User: I have a target and a starting minibinder.
Target, NAD(P)H dehydrogenase (quinone) from Paenibacillus: MSIVITGANGQLGSLVIQELLQRIDAKQIIACIRDAERGKSLEELGIELRYCDYDRPESLPAALRGAKQLLFISSSHQDDTVRLLQHERVIEAAKQAQVQHIAYTSFAYAEQGSISLTQLHVNTERAIAASGIPYTIFRNALYTDIVKAFGLDAAIASGELVVPPGEWTFNTVTREDLAAAIAAVLCEPLNQGRSYELTASQSWTMEDLSAAISELAGKTISVRRDAQMKHWIFGFLSQINTASTSNDLQTVLGRPSRSLKETLRQFVEDTKGI
Starting binder, 76 residues: MNDFFQYFLKAAEFYKKHPGLDLDEALEEADEIYGFDPESREQFLELFSNPKSGEEFKEAVEKAKREYRELFLAED

A model of the two together, with the target as the first chain:
Amino acid sequence: MSIVITGANGQLGSLVIQELLQRIDAKQIIACIRDAERGKSLEELGIELRYCDYDRPESLPAALRGAKQLLFISSSHQDDTVRLLQHERVIEAAKQAQVQHIAYTSFAYAEQGSISLTQLHVNTERAIAASGIPYTIFRNALYTDIVKAFGLDAAIASGELVVPPGEWTFNTVTREDLAAAIAAVLCEPLNQGRSYELTASQSWTMEDLSAAISELAGKTISVRRDAQMKHWIFGFLSQINTASTSNDLQTVLGRPSRSLKETLRQFVEDTKGI
Amino acid sequence: MNDFFQYFLKAAEFYKKHPGLDLDEALEEADEIYGFDPESREQFLELFSNPKSGEEFKEAVEKAKREYRELFLAED
């Protein structure tokens, strides 16, 4: 049984590989990478490397050959038109290589979004379904990392978390929990047409965030809504479904996903890291 | 256009390719090419730290790219 992974050197892909290594032999894992130097640590773990460049479509069928499962991690190009072309090339190569199953990293509730990011994922899911290849879709929630753009250091210093007007509600998960769930599913019998909404079972508010950072900082930090606060991320977030919940992640994990506070505590420990 | 991040990236690429234009000229041309109206552009620039010079604009673009990659992309 071989699991071929695109995006293996990325933040999510490397975590999935770590989780897989707890479940299967490294010889069953094949990492598709563009740059061999970035794959050296994977090779040292016994993982086979294959050259894979989305901008050289002729490289893709050989990279995917023999895959019982392909974990197709969505590409990282910042232009979503280019990303869709890259995704179409991967799907076509999977057909040519006779890949037996595609597992794709999509986006939670993408059909309810109105931006190119969500359209990319909807169009990729449709292309996978049209390919005739058996498939699984992992619809991932926003990463809890989004809070890093909310000015937490300034909020701690001033005592105020400043946000634009509105009732901001978020469902977020860690890359670590997503990776554990993805690895668990990949190690089970093939899933046929199944979609998972990999979100936390509960959403959180700006008041929940403020309370969590208050506890960690040992001081009261309150939320202030200010119409003059302008940052592109809030405009972006207002155009997607940030808040809907599902129990799929908790069910696959067999435990609750990490809480907002647990995740913030880990961020503090990582920045202090030795 | 509701996808300000994608527009911002396209405008930045246009500006980089046309070094003879100042920022305002480059953005006006990019608006025409990509169908972005001037009122929407003013509102969107506020979301990206309201840059006033070509150098401030380049810095805003690189900051937004880093944030987007870190916060929203699975592969990087």
Where does the binder sit?

Reply: In the model, it sits across a greasy patch with a charged rim. On the target, Leu142, Ile146, Trp232, Ile233, Phe236 and Leu237 surround the binder's Phe72, from helix 4. The binder's Leu47 and Phe48 also lie on Trp232. At the rim, binder Gln6 hydrogen-bonds around target Gln78 and Asp80, binder Lys10 pairs with Asp79, and binder Glu70 pairs with Lys148. The binder's C-terminal tail runs past target Ser76. All structures and all gains, losses and ties here are computed estimates, not measurements, and whether any design really binds is unknown.

User: Trial 1 makes A64V, on helix 4, and A74N, in the tail. What were those alanines doing?

Reply: Little. Ala64 only brushes target Trp232, and Ala74 lies loosely among residues including Gln11, Leu12 and Tyr143. The pair is predicted to improve binding, so both substitutions enter the parent. Val64 now packs against Trp232, while Asn74 rests on Leu12 and hydrogen-bonds to Tyr143 and Arg175. Probably the larger side chains fill space that alanine left open, though the trial can't divide the credit.

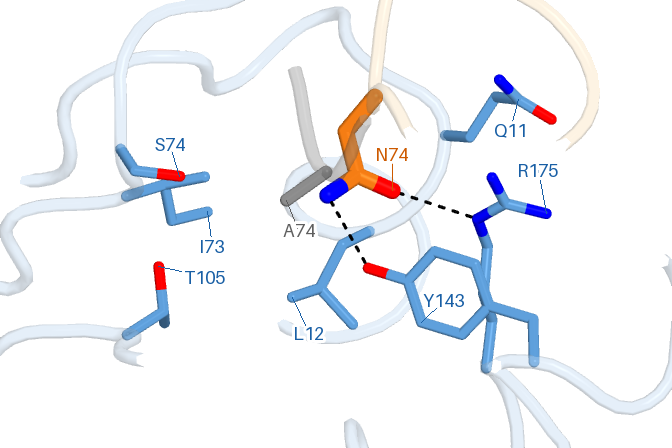
A74N in trial 1, with the old side chain gray, the new one orange and target residues Gln11, Leu12, Ile73, Ser74, Thr105, Tyr143 and Arg175 blue. Here and below, any dashes link polar atoms that lie close in one sampled model; the text counts only contacts that most of the models share.

User: Trial 2 combines F5L on helix 1 with N74F and D76S in the tail. What is at stake?

Reply: Phe5 has only a light touch on target Gln78 in this parent. Asn74 has the contacts just described, and Asp76 forms a salt bridge with target Arg38. Even with that salt bridge given up, the new design ranks higher and becomes the parent. Leu5 packs on Trp232 and Phe236, Phe74 reaches Thr105, His121, Asn140 and Tyr143, and Ser76 pairs backbone to backbone with Gln11. The added nonpolar contact may outweigh the lost charge pair.

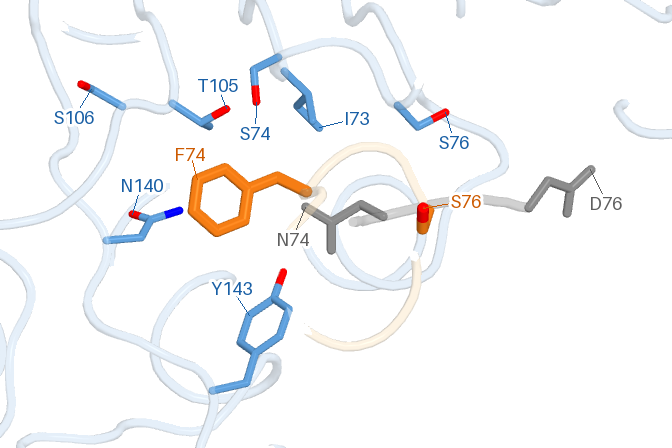
N74F and D76S in trial 2, beside target residues Ile73, Ser74, Ser76, Thr105, Ser106, Asn140 and Tyr143.

User: Trial 3 tries K65E, E70L and L73G. What do the old residues touch?

Reply: Lys65 packs on target Gln78 and Leu73 on Ser76. Glu70 hydrogen-bonds to Gln11 and forms a salt bridge with Arg175, despite sitting near the like-charged Asp145. The three together are predicted to be very harmful, and the parent stays. The binder shifts in the model; Leu70 packs on Lys148 and Ala149, but Glu65 and Gly73 make only faint contact. One likely factor is that leucine cannot replace glutamate's charge pairing with Arg175.

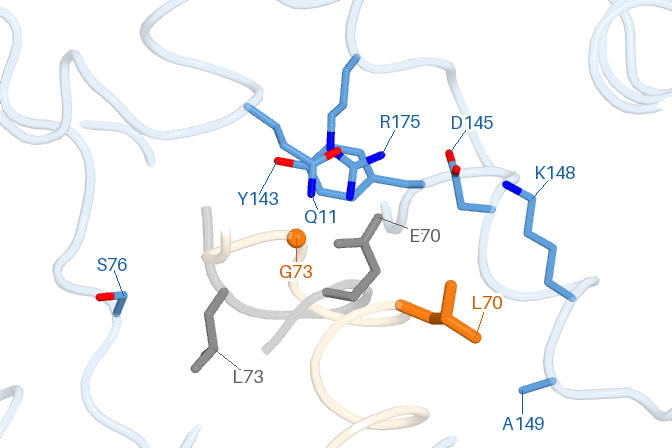
E70L and L73G in trial 3, with target residues Gln11, Ser76, Tyr143, Asp145, Lys148, Ala149 and Arg175.

User: Trial 4 keeps L73G but pairs it with N2L, near the N-terminus. Does that change the picture?

Reply: Asn2 holds target Gln239 through its backbone, and Leu73 again packs on Ser76. The modelled interface deteriorates badly, so neither substitution is kept. Leu2 barely meets Gln239, and Gly73 has a backbone hydrogen bond to Arg175 but no side chain to cover Ser76. That missing side chain may matter, since L73G is common to both trials, but each had other changes too.

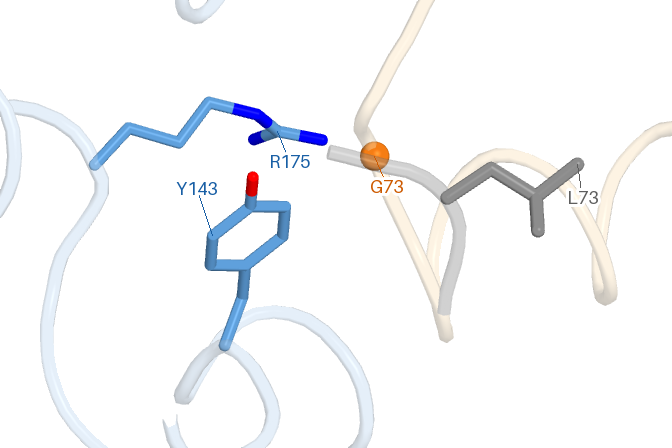
L73G in trial 4, with the old binder laid onto the new pose near target residues Tyr143 and Arg175.

User: Trial 5 makes L47S on helix 3, plus F74Q and S76H in the tail. What do they replace?

Reply: Leu47 packs on target Lys230, His231 and Trp232, Phe74 covers Tyr143 and its neighbours, and Ser76 has its backbone pairing with Gln11. This variant is a poorer predicted binder than the parent, which remains in place. Gln74 gains hydrogen bonds around Ser74, Thr105, Ser106 and Asn140, and His76 keeps the backbone pairing. Ser47, however, retains only Trp232, perhaps because it is smaller and more polar than leucine.

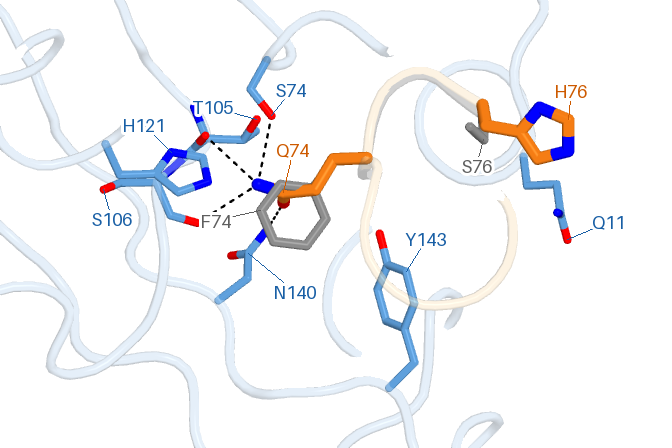
F74Q and S76H in trial 5, with target residues Gln11, Ser74, Thr105, Ser106, His121, Asn140 and Tyr143.

User: Trial 6 goes to the greasy centre with E46M, L47F and F72H. What is there now?

Reply: Glu46 packs on target Lys230, Leu47 lies beside it and over Trp232, and Phe72 fills the pocket from Leu117 to Leu237. The variant ranks far lower, and the parent is unchanged. The model gives no placement reliable enough to read new contacts from. Histidine is more polar than phenylalanine, so it may suit that pocket poorly, but the three changes can't be separated.

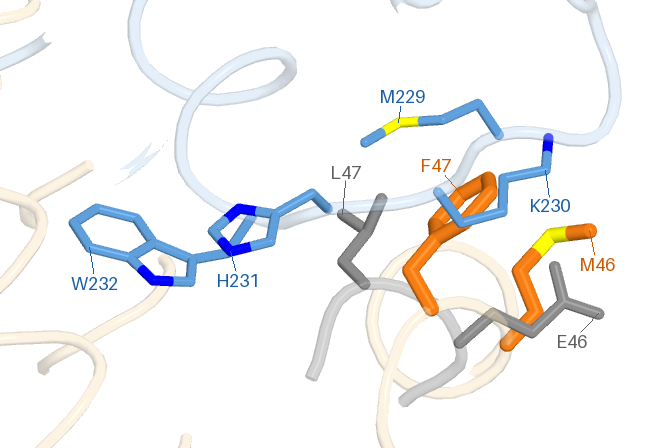
L47F and E46M in trial 6, with the variant laid onto the earlier design's pose near target residues Met229, Lys230, His231 and Trp232.

User: Trial 7 uses L5T, L47Q and F72Y. Tyrosine at least keeps the ring, doesn't it?

Reply: It does, and adds a hydroxyl. Leu5 packs on target Trp232 and Phe236, and Leu47 and Phe72 have the contacts just described. Together the substitutions are predicted to impair binding severely, so the parent stands. Again the modelled position is too uncertain to read. All three add polarity where the partners are largely nonpolar, a plausible common cause.

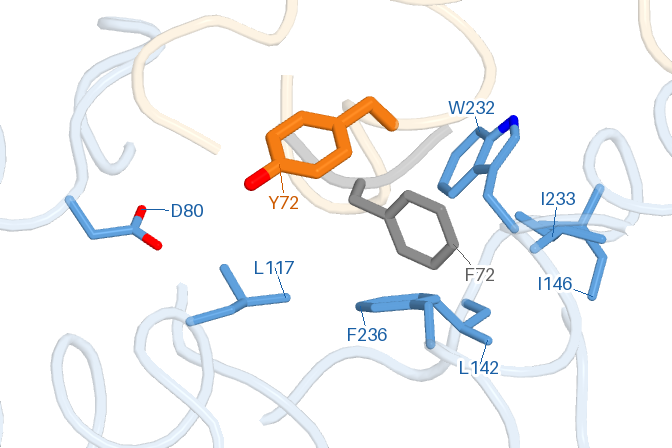
F72Y in trial 7, with target residues Asp80, Leu117, Leu142, Ile146, Trp232, Ile233 and Phe236.

User: Trial 8 is F4K, E46Q and F48Y. What do those three hold?

Reply: Phe4 packs on target Trp232, Gly235 and Phe236, Glu46 on Lys230, and Phe48 on Trp232. The result is a much poorer predicted binder, and nothing carries over. Tyr48 still packs on Trp232, but Lys4 finds no lasting partner and Gln46 hardly meets Lys230. A charged lysine is probably a weak substitute for an aromatic ring beside Trp232 and Phe236.

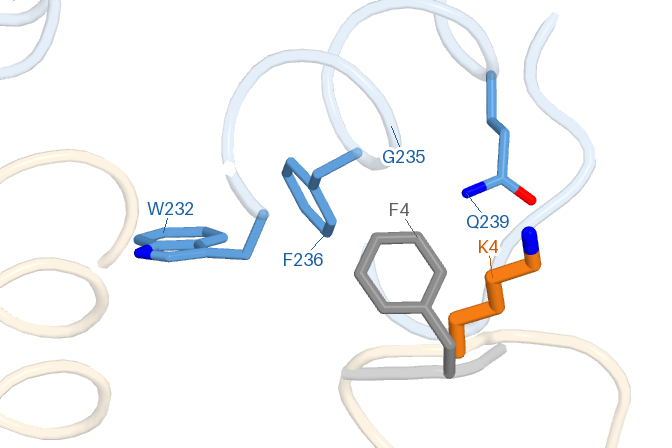
F4K in trial 8, with target residues Trp232, Gly235, Phe236 and Gln239.

User: Trial 9 trims three side chains: V64A, F74G and E75D. How much contact is exposed to loss?

Reply: A fair amount. Val64 packs on target Trp232, Phe74 on Tyr143 and nearby residues, and Glu75 on Gly7 and Tyr54, with hydrogen bonds to Tyr54 and Ser76. Yet the set is predicted to be harmless, about level with the parent, which is retained. Ala64 and Gly74 touch the target only lightly, while Asp75 still packs on Gly7, Ser75 and Ser76. The contacts don't explain why so much can go at so little cost.

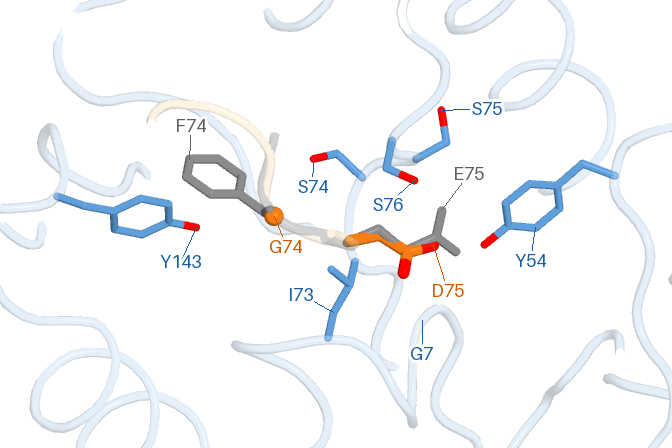
E75D and F74G in trial 9, with target residues Gly7, Tyr54, Ile73, Ser74, Ser75, Ser76 and Tyr143.

User: Trial 10 makes K10R, F48N and K63H. Could arginine do more than lysine?

Reply: Lys10 is only loosely near target Asp79 and Thr81 in this parent, Lys63 is just as loose by His231, and Phe48 packs on Trp232. Arg10 does gain a salt bridge with Asp79 and a hydrogen bond to Thr81, but the variant ranks lower and the parent holds. Asn48 scarcely touches Trp232, and His63 has no stable contact. Losing the aromatic ring at 48 may cost more than the new charge pair returns.

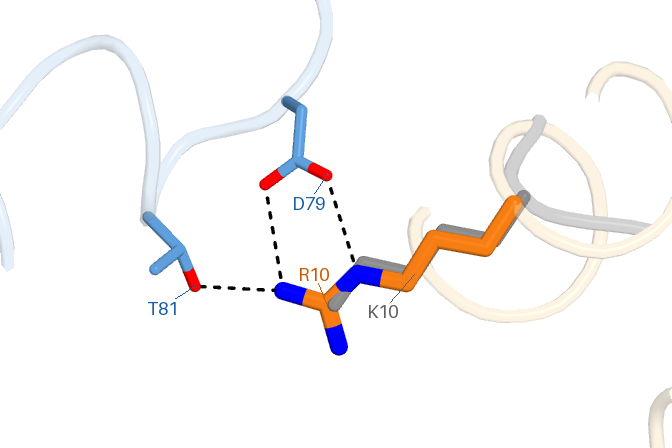
K10R in trial 10, with target residues Asp79 and Thr81.

User: Trial 11 brings Q6D, E46D and another F72Y. What does Gln6 do?

Reply: Gln6 hydrogen-bonds to target Asp80 and to the backbone of Gln78 and Asp80. Glu46 packs on Lys230, and Phe72 fills its pocket. Binding is predicted to suffer greatly, leaving the parent as it was, and no trustworthy placement emerges. Asp6 would put a negative charge near Asp80, a likely source of repulsion, though F72Y was also present in an earlier heavy loss.

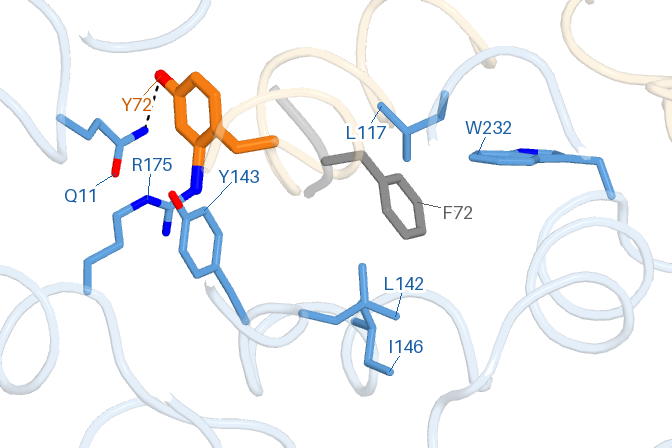
F72Y in trial 11, with target residues Gln11, Leu117, Leu142, Tyr143, Ile146, Arg175 and Trp232.

User: Trial 12 is gentler on paper: E46D, L47I and F48M. What could change?

Reply: Glu46 and Leu47 pack on target Lys230, and Leu47 and Phe48 both lie on Trp232. The modelled interface gets far worse, and the parent is kept. Asp46 hardly reaches Lys230, while Ile47 and Met48 have no dependable contact. Aspartate's shorter side chain may explain the first loss; the contacts don't show why two nonpolar replacements fail to hold.

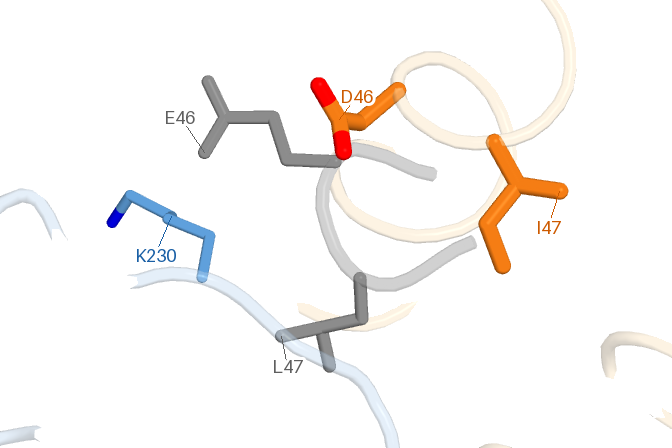
L47I and E46D in trial 12, with the old binder laid onto the new pose near target residue Lys230.

User: Trial 13 pairs L5Y with E70L. What does each give up?

Reply: Leu5 has target Trp232 and Phe236, and Glu70 has Gln11 and the Arg175 salt bridge. The pair is predicted to be very harmful, so the parent survives. The binder moves; Tyr5 hydrogen-bonds to Gln78 instead, and Leu70 packs on Asp145, Lys148 and Ala149. As in trial 3, the lost charge pairing with Arg175 is a likely contributor.

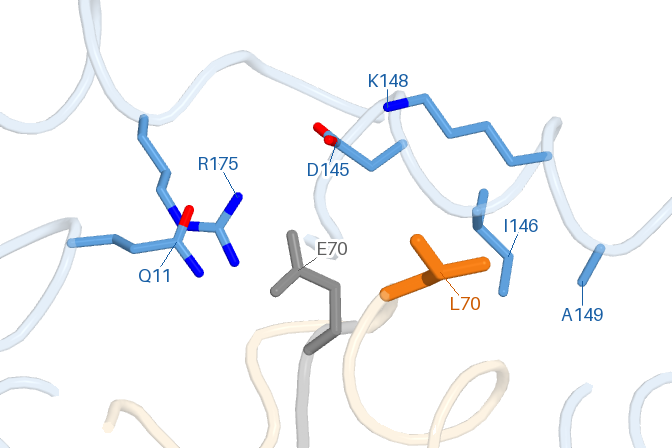
E70L in trial 13, with target residues Gln11, Asp145, Ile146, Lys148, Ala149 and Arg175.

User: Trial 14 makes Q6T, L9D and E75K. Which contacts are in play?

Reply: Gln6 has its hydrogen bonds around target Asp80, Leu9 only grazes Gln78, and Glu75 bonds with Tyr54 and Ser76. This is a far poorer predicted binder, and the parent remains. Thr6 has no stable contact, Asp9 still only grazes Gln78, and Lys75 keeps its packing but loses the hydrogen bonds. Threonine is probably too short to do glutamine's work.

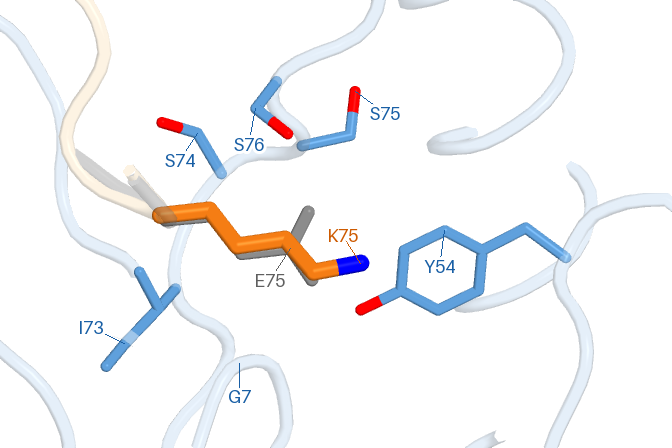
E75K in trial 14, with target residues Gly7, Tyr54, Ile73, Ser74, Ser75 and Ser76.

User: Trial 15 has K58L and L71A, both on helix 4. Do both face the target?

Reply: Only Leu71 does, packing on target Asp145 and Ile146; Lys58 has no steady contact. The variant ranks lower, and the parent stays. Ala71 keeps Ile146 but drops Asp145, and Leu58 still touches nothing reliably. The contacts don't settle which substitution is responsible.

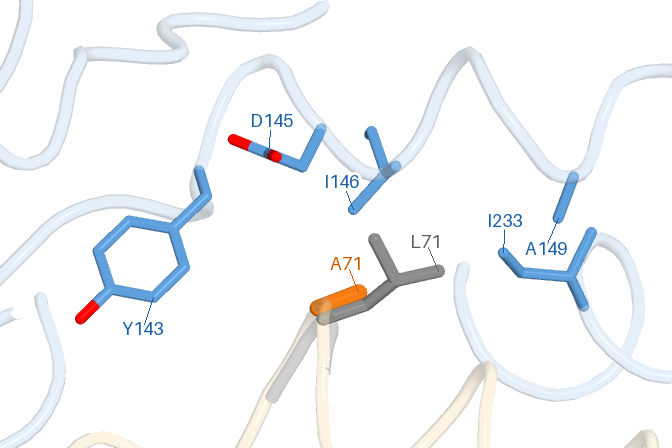
L71A in trial 15, with target residues Tyr143, Asp145, Ile146, Ala149 and Ile233.

User: Trial 16 retries L71A, now with F74N and E75D. What is being exchanged?

Reply: Leu71 has target Asp145 and Ile146, Phe74 has Thr105, His121, Asn140 and Tyr143, and Glu75 has its bonds to Tyr54 and Ser76. The combination is predicted to be helpful, and all three substitutions join the parent. Ala71 keeps Ile146. Asn74 packs on Leu12 and Tyr143, hydrogen-bonds to Tyr143 and Arg175, and pairs with Gln11 through its backbone, as Asp75 also does. Asparagine's polarity probably suits these partners, though its share of the gain is not isolated.

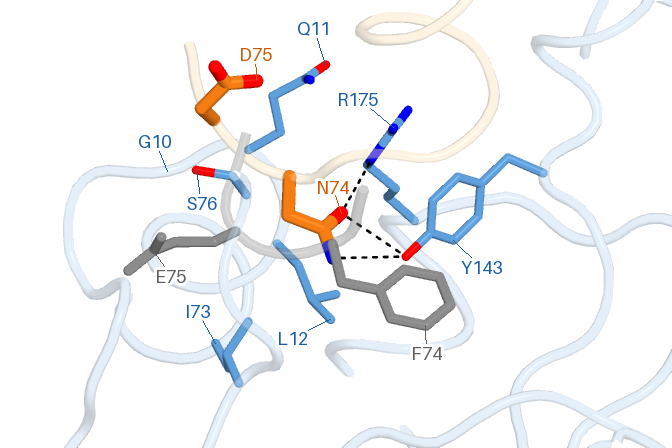
F74N and E75D in trial 16, with target residues Gly10, Gln11, Leu12, Ile73, Ser76, Tyr143 and Arg175.

User: Which design stands at the end?

Reply: The one from trial 16, predicted to be far better than the start. It carries F5L, A64V, L71A, A74N, E75D and D76S.
Final binder: MNDFLQYFLKAAEFYKKHPGLDLDEALEEADEIYGFDPESREQFLELFSNPKSGEEFKEAVEKVKREYREAFLNDS

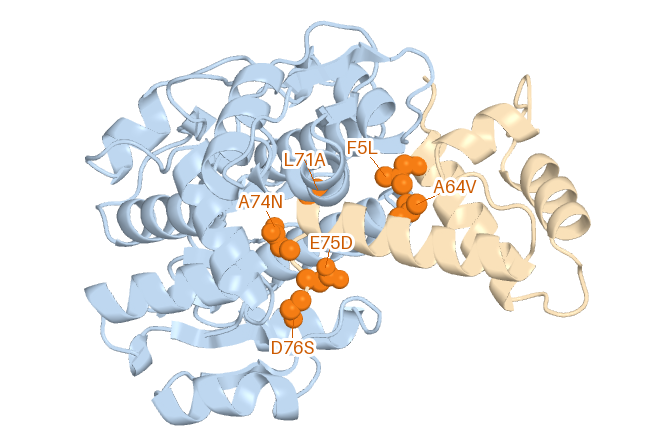
The whole final complex, with the target pale blue, the binder pale orange and side chains that differ from the start shown as orange spheres.

User: So what does this target want from a binder?

Reply: The predictions favor a nonpolar core over Trp232 and its neighbours. Keep Phe72 in the pocket, since histidine and tyrosine there appear only in heavy losses. Keep Leu47 and Phe48 too: every replacement tried came in a losing set. Leu5 does well on Trp232 and Phe236, where threonine and tyrosine accompany heavy losses. Val64 adds contact, but trial 9 suggests it may be dispensable.

Around that core, the side chains need to match the rim. Gln6 suits Asp80, and neither aspartate nor threonine is a promising replacement. Glu46 beside Lys230 and Glu70 near Arg175 are best left alone, as is Leu73 against Ser76.

The tail is more tolerant. Asn74 appears in two improvements, but phenylalanine also appears in one, and glycine in a tie. Asp75 is acceptable, whereas lysine there came with a heavy loss. Ala71 can work in the right company. Avoid putting polar groups into the core, a negative charge beside Asp80, or leucine in place of Glu70. Most of these substitutions were tested in groups, so they are leads to test singly, not settled rules.